# Antibody variants against the RIMS2 PDZ domain

The target is the PDZ domain of human regulating synaptic membrane exocytosis protein 2 (RIMS2).

Target sequence: DGSVPRDSGAMLGLKVVGGKMTESGRLCAFITKVKKGSLADTVGHLRPGDEVLEWNGRLLQGATFEEVYNIILESKPEPQVELVVSR

Starting antibody Fv, numbered sequentially along each chain: VH: EVQLVESGGGLVQPGGSLRLSCAASGFTFSNYEMNWVRQAPGKGLEWVGEIDIKSYSYTTHYAESVKGRFTISRDDSKNSLYLQMNSLKTEDTAVYYCAREEALDAFTLGPNDLDQPWGQGTTVTVSS VL: DIVMTQTPLSLSVTPGQPASISCKSSQSFNASDGRYSLNWVLQKPGQSPQRLIYEADNRDSGVPDRFSGSGSGTDFTLKISRVEAEDVGVYYCMQSYDGWTFGQGTKLEIK

Predicted structure:
């Protein structure tokens, strides 16, 4: 699990893709890219391939791409982003 | 239509300098990281370096073989990428390509990266 | 520094036969399966390089389905199920995790 604060001036540096199917057939969201030196890298210690289970308390398990997109956009103005991830 | 066009190649003596340009069109240049790649005659592809977007203060990174001699810069208002090559060596003889790469700003959402355009290349020959 | 090692460095293939190219990285890409940073690039004779495969197994637009990528961790493979004359060129694997690093290239020829 990881928590990534969005302090002033710092870049999160993270790419998330939603609506992907796991081997079990459930929808999920994955981190596909992490910018080296970003908050996601240096503070969150996030890695490509990590599944994002929650975004600021909102569940992403089973969510479609569009639902994941909307959840993340709604949190855009917030000063911090808390992720629950699974490796 | 996305285009990248390199220019500025030519013949130069060892120890000389040359500045290459890469003109971008058909996309929002300032949103992309940019890379220089070169290919010596009859050889494989070799990464030269990269430059980040403004959000990352245009930070540059270089292959060890060119560090200290080459400088990458960009001018987002002119949609242009540059490679300043100093203290040129015969081993720098190559075709030089520019290529764009998806940048990661605060956070990026979406499907997978669906293309990676490359320019046509510009030839640099370093010989006496 | 990440080193990408391709085998073989040269292939001569009868049209219609399969081809397989291996790529190994000297280290993991700081990811559970590594595939998100592995790309395959083709340079046809007299042309600029063009990406064929991204994230180890996703074909770029316009790439025929006879091309497939697989692998994870440090070991990756590009396969061509039935080689055609238009497939000639040099194939490179490339990591895009920390800068870019290319393999040595594999020259594919028709015999």
């Amino acid at each position: 699990d990881g928590s990534v604060p969005r302090d002033s001036g710092a870049m999160l540096g993270l790419k998330v893709v939603g609506g992907k199917m796991t081997e079990s057939g459930r929808l999920c969201a994955f981190i596909t890219k992490v910018k080296k030196g970003s908050l996601a890298d240096t503070v969150g210690h996030l890695r490509p391939g990590d599944e994002v289970l929650e975004w600021n308390g909102r569940l992403l398990q089973g969510a479609t791409f569009e639902e994941v997109y909307n959840i993340i956009l709604e949190s855009k103005p917030e000063p911090q982003v808390e992720l629950v991830v699974s490796r | 239509e996305v285009q990248l066009v390199e220019s500025g190649g030519g013949l130069v003596q060892p120890g000389g300098s040359l500045r290459l340009s890469c003109a971008a069109s058909g996309f929002t240049f300032s949103n992309y990281e940019m890379n220089w790649v070169r290919q010596a005659p009859g050889k494989g592809l070799e990464w030269v370096g990269e430059i980040d977007i403004k959000s990352y203060s245009y930070t540059t990174h270089y292959a060890e073989s060119v560090k200290g001699r080459f400088t990458i810069s960009r001018d987002d208002s002119k949609n242009s990428l540059y490679l300043q090559m100093n203290s040129l060596k015969t081993e720098d003889t190559a075709v030089y390509y520019c290529a764009r790469e998806e940048a990661l700003d605060a956070f990026t959402l979406g499907p997978n990266d669906l293309d990676q355009p490359w320019g046509q290349g510009t030839t640099v020959t370093v010989s006496s | 520094d990440i080193v990408m090692t391709q085998t073989p460095l040269s292939l001569s293939v009868t049209p219609g036969q399969p081809a397989s190219i291996s790529c190994k990285s000297s280290q993991s890409f700081n990811a559970s399966d590594g595939r998100y940073s592995l790309n395959w690039v083709l340079q046809k004779p007299g042309q600029s390089p063009q990406r064929l495969i991204y994230e180890a197994d996703n074909r770029d637009s316009g790439v025929p389905d006879r091309f497939s990528g697989s692998g994870s961790g440090t070991d990756f493979t590009l396969k061509i199920s039935r080689v055609e004359a238009e497939d000639v060129g040099v194939y490179y694997c490339m990591q895009s995790y920390d800068g870019w690093t290319f393999g040595q290239g594999t020259k594919l020829e028709i015999k």

Nothing here is measured in an assay; all structures and effects on binding are a model's predictions.

## CDR-H3 and the target's groove

Step 1 changes heavy-chain Asp105 to Pro, heavy-chain Leu109 to Ile and light-chain Asp33 to Glu. Predicted affinity is about the same, so the starting design remains the parent, the best design so far. In the parent, Asp105 hydrogen-bonds to target Gly13 through the backbone, and Leu109 rests against target Tyr69, Ile72 and Leu73. The variant cannot be placed reliably, so its contacts are unknown.

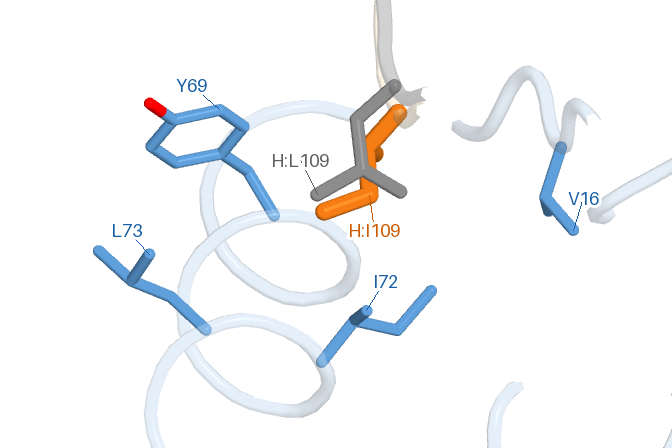
Heavy-chain Leu109 to Ile, with the old side chain gray, the new one orange, and target Val16, Tyr69, Ile72 and Leu73 blue. Each close-up shows one of several predicted models, with close polar atoms joined by dashes; some don't hold up in repeat predictions, and the text doesn't count them.

Step 2 makes three heavy-chain substitutions: Glu102 to Trp, Leu109 to Tyr and Gly110 to Tyr. The variant scores below the parent. Trp cannot replace the salt bridges from Glu102 to target Lys15 and Lys33, a plausible cost, but the modelled pose is uncertain and no substitution is isolated.

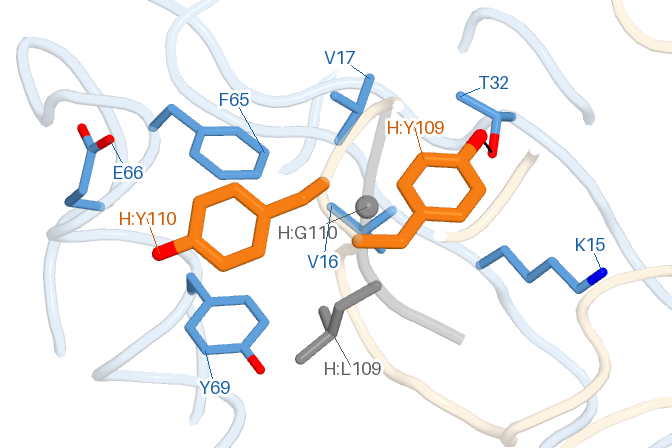
Heavy-chain Leu109 to Tyr and Gly110 to Tyr, near target Val16, Val17, Phe65 and Tyr69.

Step 3, heavy-chain Pro111 to Trp, has a neutral predicted effect. Either ring lies against target Phe65, and the larger one brings no net benefit despite a new backbone hydrogen bond to target Lys15.

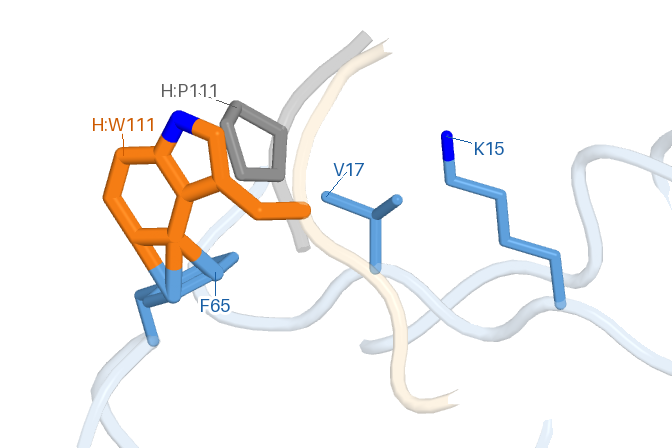
Heavy-chain Pro111 to Trp, with target Lys15, Val17 and Phe65.

## CDR-L1 and the surface around target Pro48

Step 4 changes light-chain Ser37 to Tyr. Predicted affinity rises, and this variant becomes the parent. Ser has no lasting contact, whereas Tyr packs against target Lys33 and Pro48 and hydrogen-bonds to the backbone of target Val34. The ring probably spans a gap that Ser is too short to cross, bringing its hydroxyl within bonding distance.

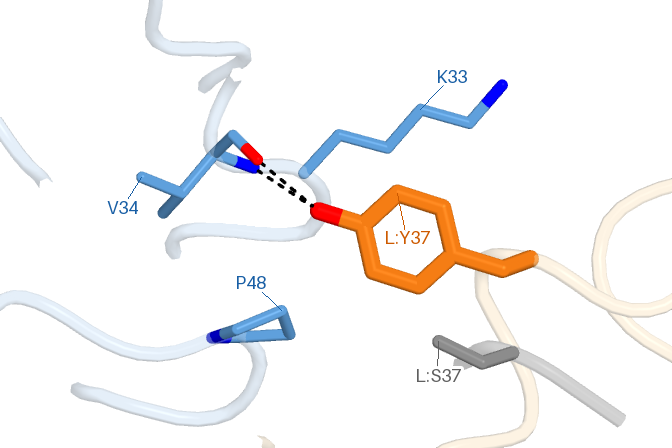
Light-chain Ser37 to Tyr, with target Lys33, Val34 and Pro48.

In step 5, light-chain Asp33 to Glu scores level with the parent. Asp only grazes target Pro48, and Glu finds no stable partner, so the longer acid appears to add little.

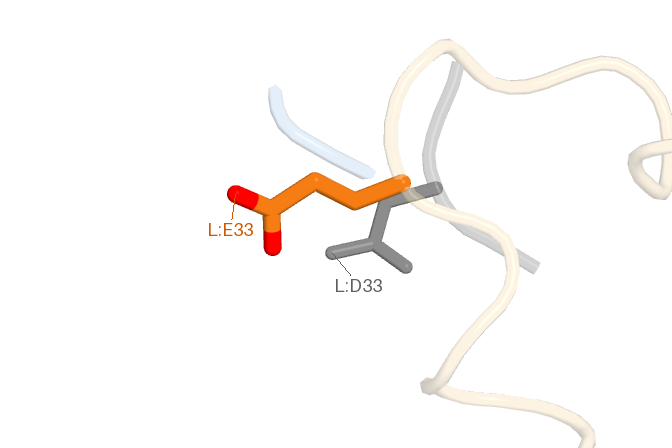
Light-chain Asp33 to Glu, with no target residue near enough to draw.

Step 6, light-chain Tyr36 to Phe, leaves predicted binding about unchanged. The ring stays against target Thr32 while losing touch with target Pro48, which suggests that the hydroxyl is dispensable.

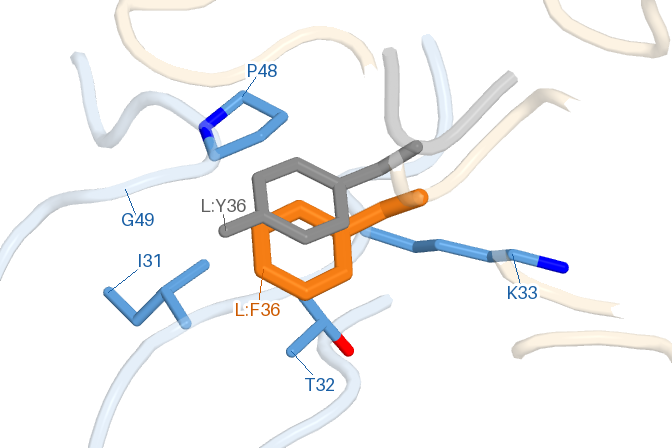
Light-chain Tyr36 to Phe, near target Thr32, Lys33 and Pro48.

## The hydrophobic pocket and its neighbouring strands

Step 7 changes heavy-chain Pro111 to Ile. The predicted effect is probably negative. Ile still meets target Phe65, but heavy-chain Thr108 loses its backbone bond to target Val16, and heavy-chain Leu109 leaves target Ile72. Proline may help shape the loop, although the tolerance of Trp shows it is not essential.

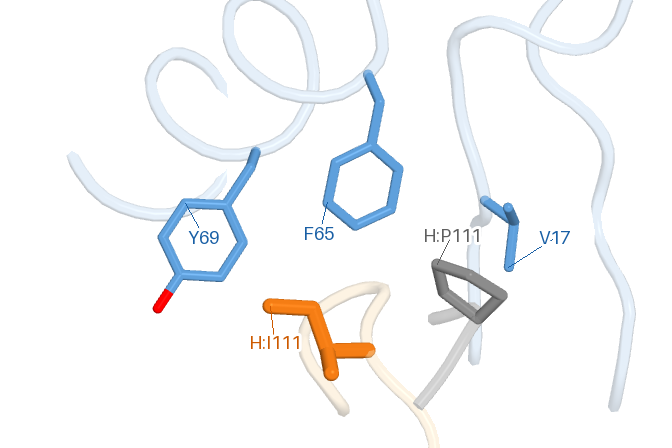
Heavy-chain Pro111 to Ile, with target Val17, Phe65 and Tyr69.

Step 8 combines heavy-chain Ser55 to Ala, Phe107 to Val and Leu109 to Ile. The variant scores slightly above the parent, and all three are carried forward. Position 55 keeps its contact with target Met11, and position 109 with target Tyr69 and Ile72. Val107 retains target Trp55 and Ile72 and trades Lys76 for Leu12. Compact branched side chains may suit this nonpolar pocket, but the small gain belongs to the set.

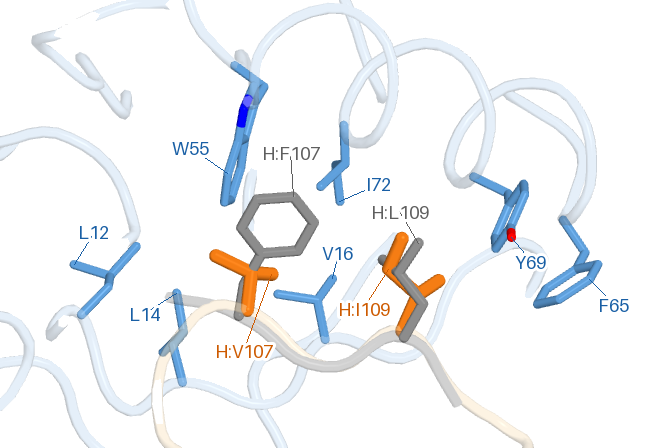
Heavy-chain Phe107 to Val and Leu109 to Ile, among target Leu12, Trp55, Tyr69 and Ile72.

Step 9 changes heavy-chain Thr108 to Trp, and predicted affinity holds steady. Either residue lies against target Lys15 and bonds through its backbone to target Leu14 and Val16. This strand-like pairing seems to matter more than side-chain size.

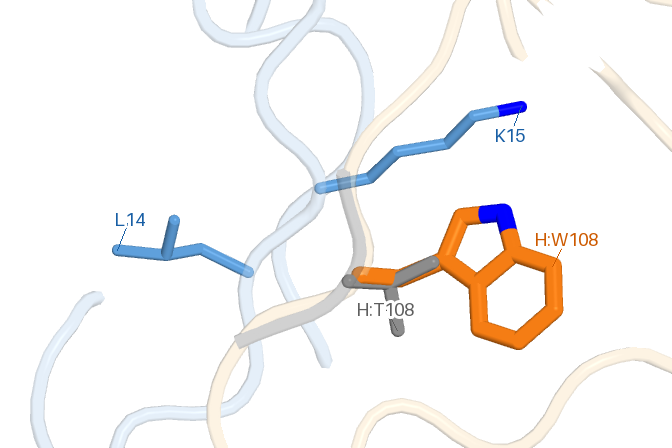
Heavy-chain Thr108 to Trp, beside target Leu14 and Lys15.

Step 10, light-chain Tyr36 to Gln, is predicted to impair binding. Gln touches target Pro48 instead of Thr32, and neighbouring light-chain Tyr37 loses its packing against target Lys33. Since Phe is tolerated, the missing aromatic ring is the likely cause.

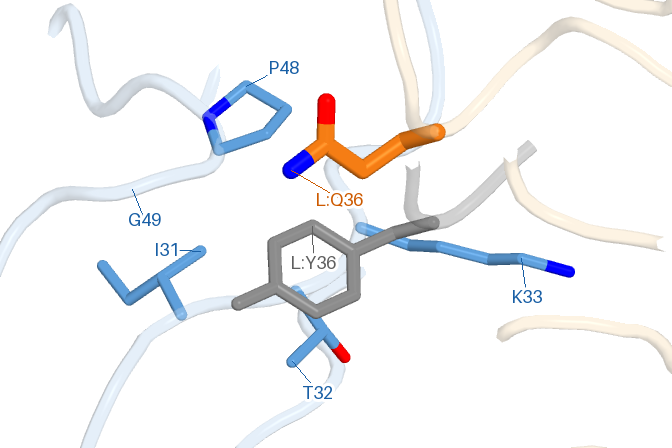
Light-chain Tyr36 to Gln, near target Thr32, Lys33 and Pro48.

Step 11 joins heavy-chain Ala106 to Asp and Val107 to Phe with light-chain Tyr36 to Phe. The variant scores about the same as the parent and is not kept. Asp106 forms a salt bridge with target Arg6, Phe107 exchanges target Trp55 for Lys76, and Phe36 spreads onto target Phe30, Pro48 and Gly49. The added contacts yield no net gain, perhaps because the substitutions offset one another.

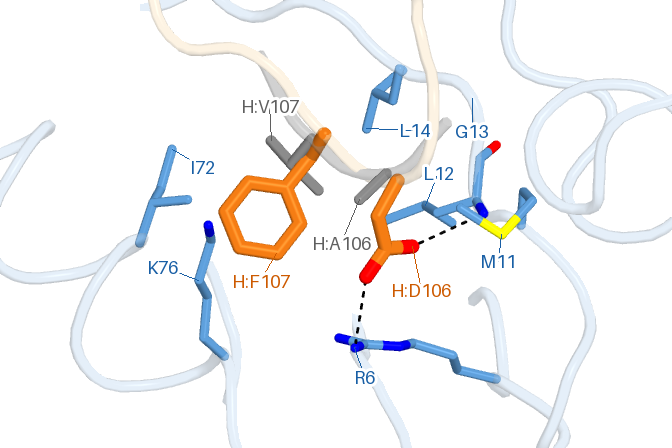
Heavy-chain Ala106 to Asp and Val107 to Phe, near target Arg6, Leu12, Ile72 and Lys76.

Step 12 changes heavy-chain Gly110 to Ala, light-chain Tyr36 to Phe and light-chain Tyr37 to Ser. By the model, this variant is less likely to bind. Ser37 gives up the contacts with target Lys33, Val34 and Pro48. Ala110 touches target Val17 and keeps the backbone bond to Val16, but loses that to Gly18. Steps 4 and 6 implicate Ser37 rather than Phe36, though Ala110 may contribute.

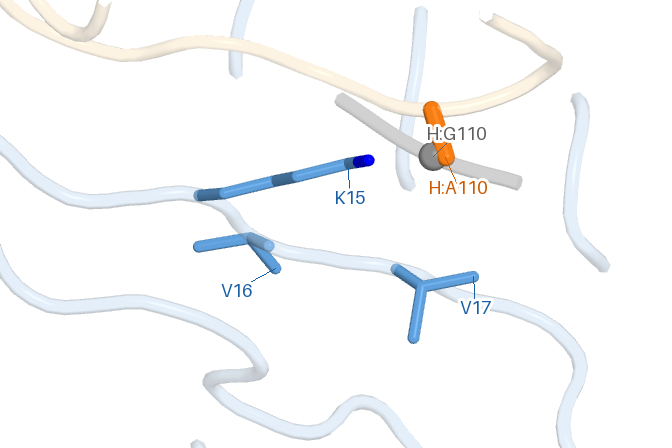
Heavy-chain Gly110 to Ala, beside target Lys15, Val16 and Val17.

## The ends of the groove and the light-chain rim

Step 13 changes only heavy-chain Ala106 to Asp. The predicted effect is positive, making this the new parent. Asp keeps the backbone bonds to target Gly13 and Leu14, and adds a salt bridge to target Arg6 and a hydrogen bond to the backbone of target Leu12. Its carboxylate probably exploits polar partners that a methyl group cannot. This suggests that the accompanying substitutions in step 11 mask its benefit.

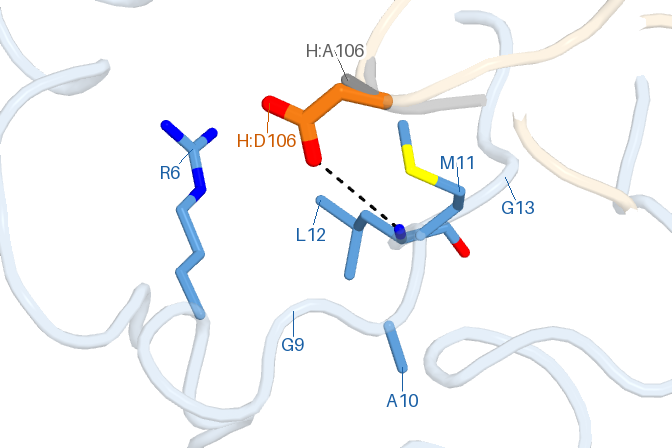
Heavy-chain Ala106 to Asp, near target Arg6, Leu12 and Gly13.

Step 14 combines heavy-chain Asn112 to Glu with light-chain Asp33 to Glu and Tyr36 to Phe. Predicted affinity hardly moves. Position 112 only brushes target Lys15 either way, so the new charge makes no salt bridge. Position 33 loses a backbone bond to target Pro48, while Phe36 gains packing there.

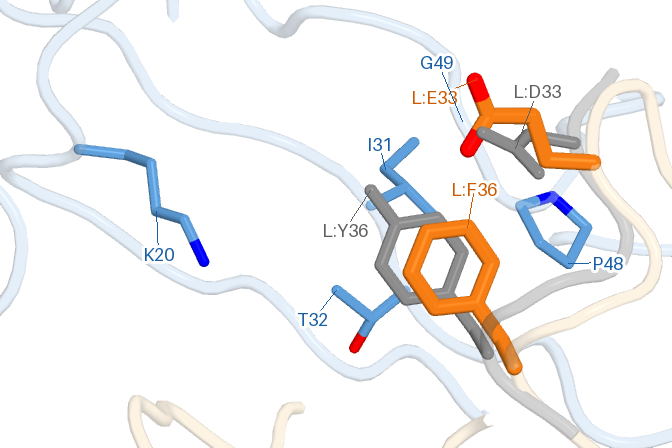
Light-chain Tyr36 to Phe and Asp33 to Glu, near target Thr32, Pro48 and Gly49.

Step 15 applies light-chain Asp33 to Glu alone to the current parent. Predicted affinity probably falls. Glu preserves the backbone bond to target Pro48 and adds contact with target Gly49, so the contacts do not explain the result.

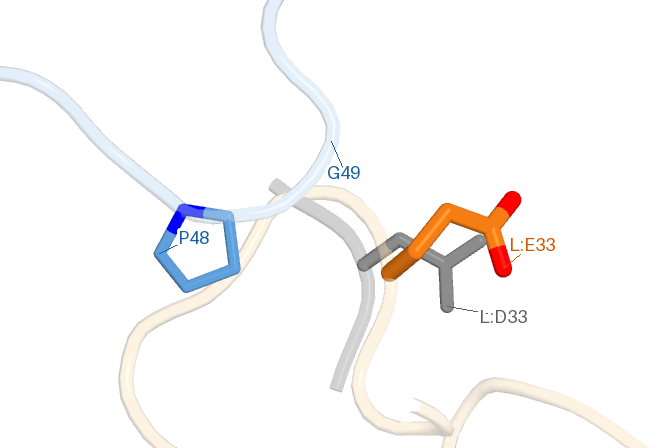
Light-chain Asp33 to Glu, with target Pro48 and Gly49.

In step 16, heavy-chain Asp105 to Pro has no clear predicted effect. The backbone bond to target Gly13 disappears, and Pro only skims that loop. A new salt bridge from heavy-chain Asp106 to target Lys76 may compensate.

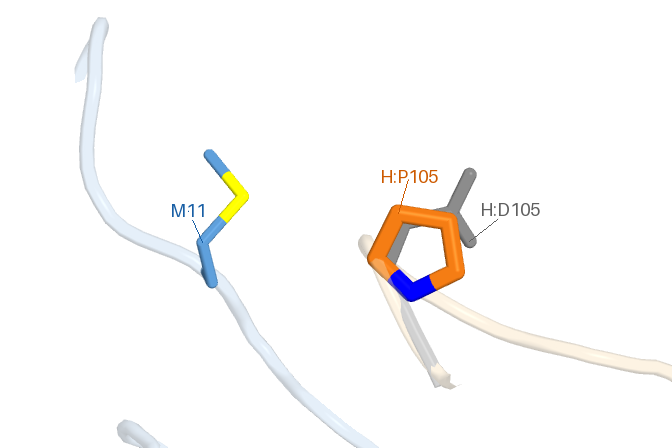
Heavy-chain Asp105 to Pro, beside target Met11.

Step 17 changes heavy-chain Gly110 to Pro. Predicted affinity falls sharply. Pro packs against target Phe65 and Tyr69 but loses the backbone bond to target Val16. Further along, heavy-chain Leu104 leaves target Gly13 and Lys33, and heavy-chain Asp106 parts from target Arg6. Proline has no amide hydrogen and restricts the backbone, so it probably breaks the strand pairing and displaces the loop.

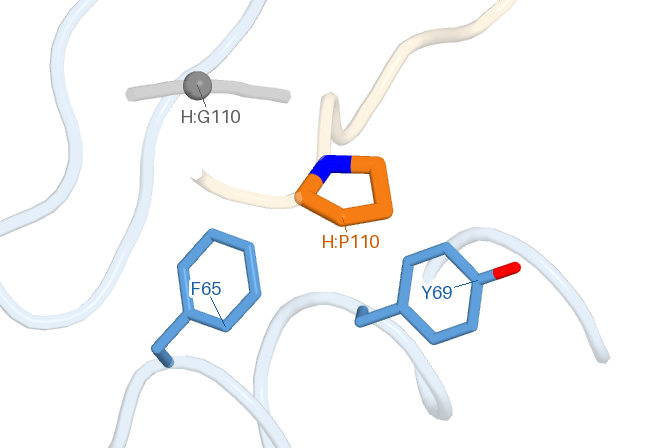
Heavy-chain Gly110 to Pro near target Phe65 and Tyr69, with the old binder overlaid on the new pose.

Step 18 changes heavy-chain Thr108 to Phe, light-chain Tyr36 to Thr and light-chain Tyr97 to Phe. The variant scores far below the parent, and no dependable structure emerges. In the parent, Tyr97 is only marginally in contact with target Lys36. Because position 108 tolerates Trp and position 36 fares poorly with Gln, losing the Tyr36 ring is a reasonable but unproven suspect.

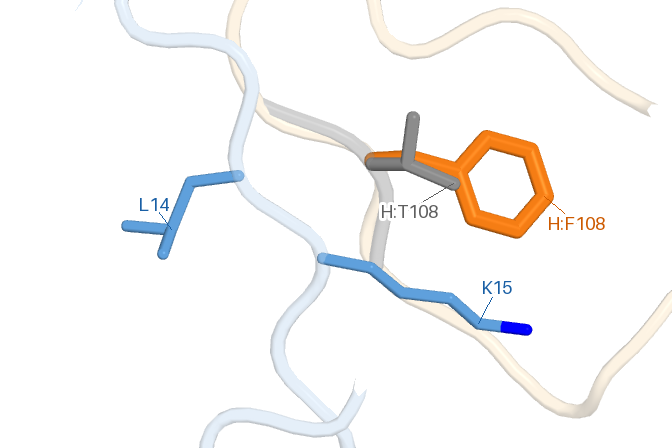
Heavy-chain Thr108 to Phe, beside target Leu14 and Lys15.

## The whole interface

The best design comes from step 13 and carries light-chain Tyr37 with heavy-chain Ala55, Asp106, Val107 and Ile109. It scores far above the start, and its interface is predicted with moderate confidence.

Final sequence: VH: EVQLVESGGGLVQPGGSLRLSCAASGFTFSNYEMNWVRQAPGKGLEWVGEIDIKAYSYTTHYAESVKGRFTISRDDSKNSLYLQMNSLKTEDTAVYYCAREEALDDVTIGPNDLDQPWGQGTTVTVSS VL: DIVMTQTPLSLSVTPGQPASISCKSSQSFNASDGRYYLNWVLQKPGQSPQRLIYEADNRDSGVPDRFSGSGSGTDFTLKISRVEAEDVGVYYCMQSYDGWTFGQGTKLEIK

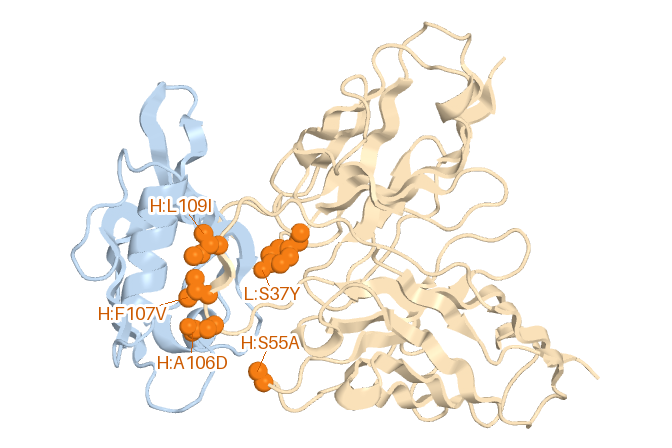
The final complex, with the target pale blue, the binder pale orange and side chains that differ from the start as orange spheres.

The predictions favor a CDR-H3 that pairs like a strand with target Gly13, Leu14 and Val16 through the backbone of heavy-chain positions 106, 108 and 110. Position 106 does better with an acid facing target Arg6, 108 accepts Thr or Trp, and 110 is best left as Gly. Heavy-chain positions 107 and 109 supply hydrophobic side chains around target Ile72, and heavy-chain Pro111 or Trp111 covers target Phe65.

Beside the groove, the model prefers an aromatic ring at light-chain position 36 against target Thr32, and Tyr at light-chain position 37 reaching target Lys33, Val34 and Pro48. The best design also retains acids facing the target's lysines, including heavy-chain Glu33, Asp52 and Glu102, although none of these is tested alone.

The predictions argue most clearly against Pro at heavy-chain position 110 and against removing either of those light-chain rings. Less firmly, they disfavor Ile at heavy-chain position 111 and Glu at light-chain position 33.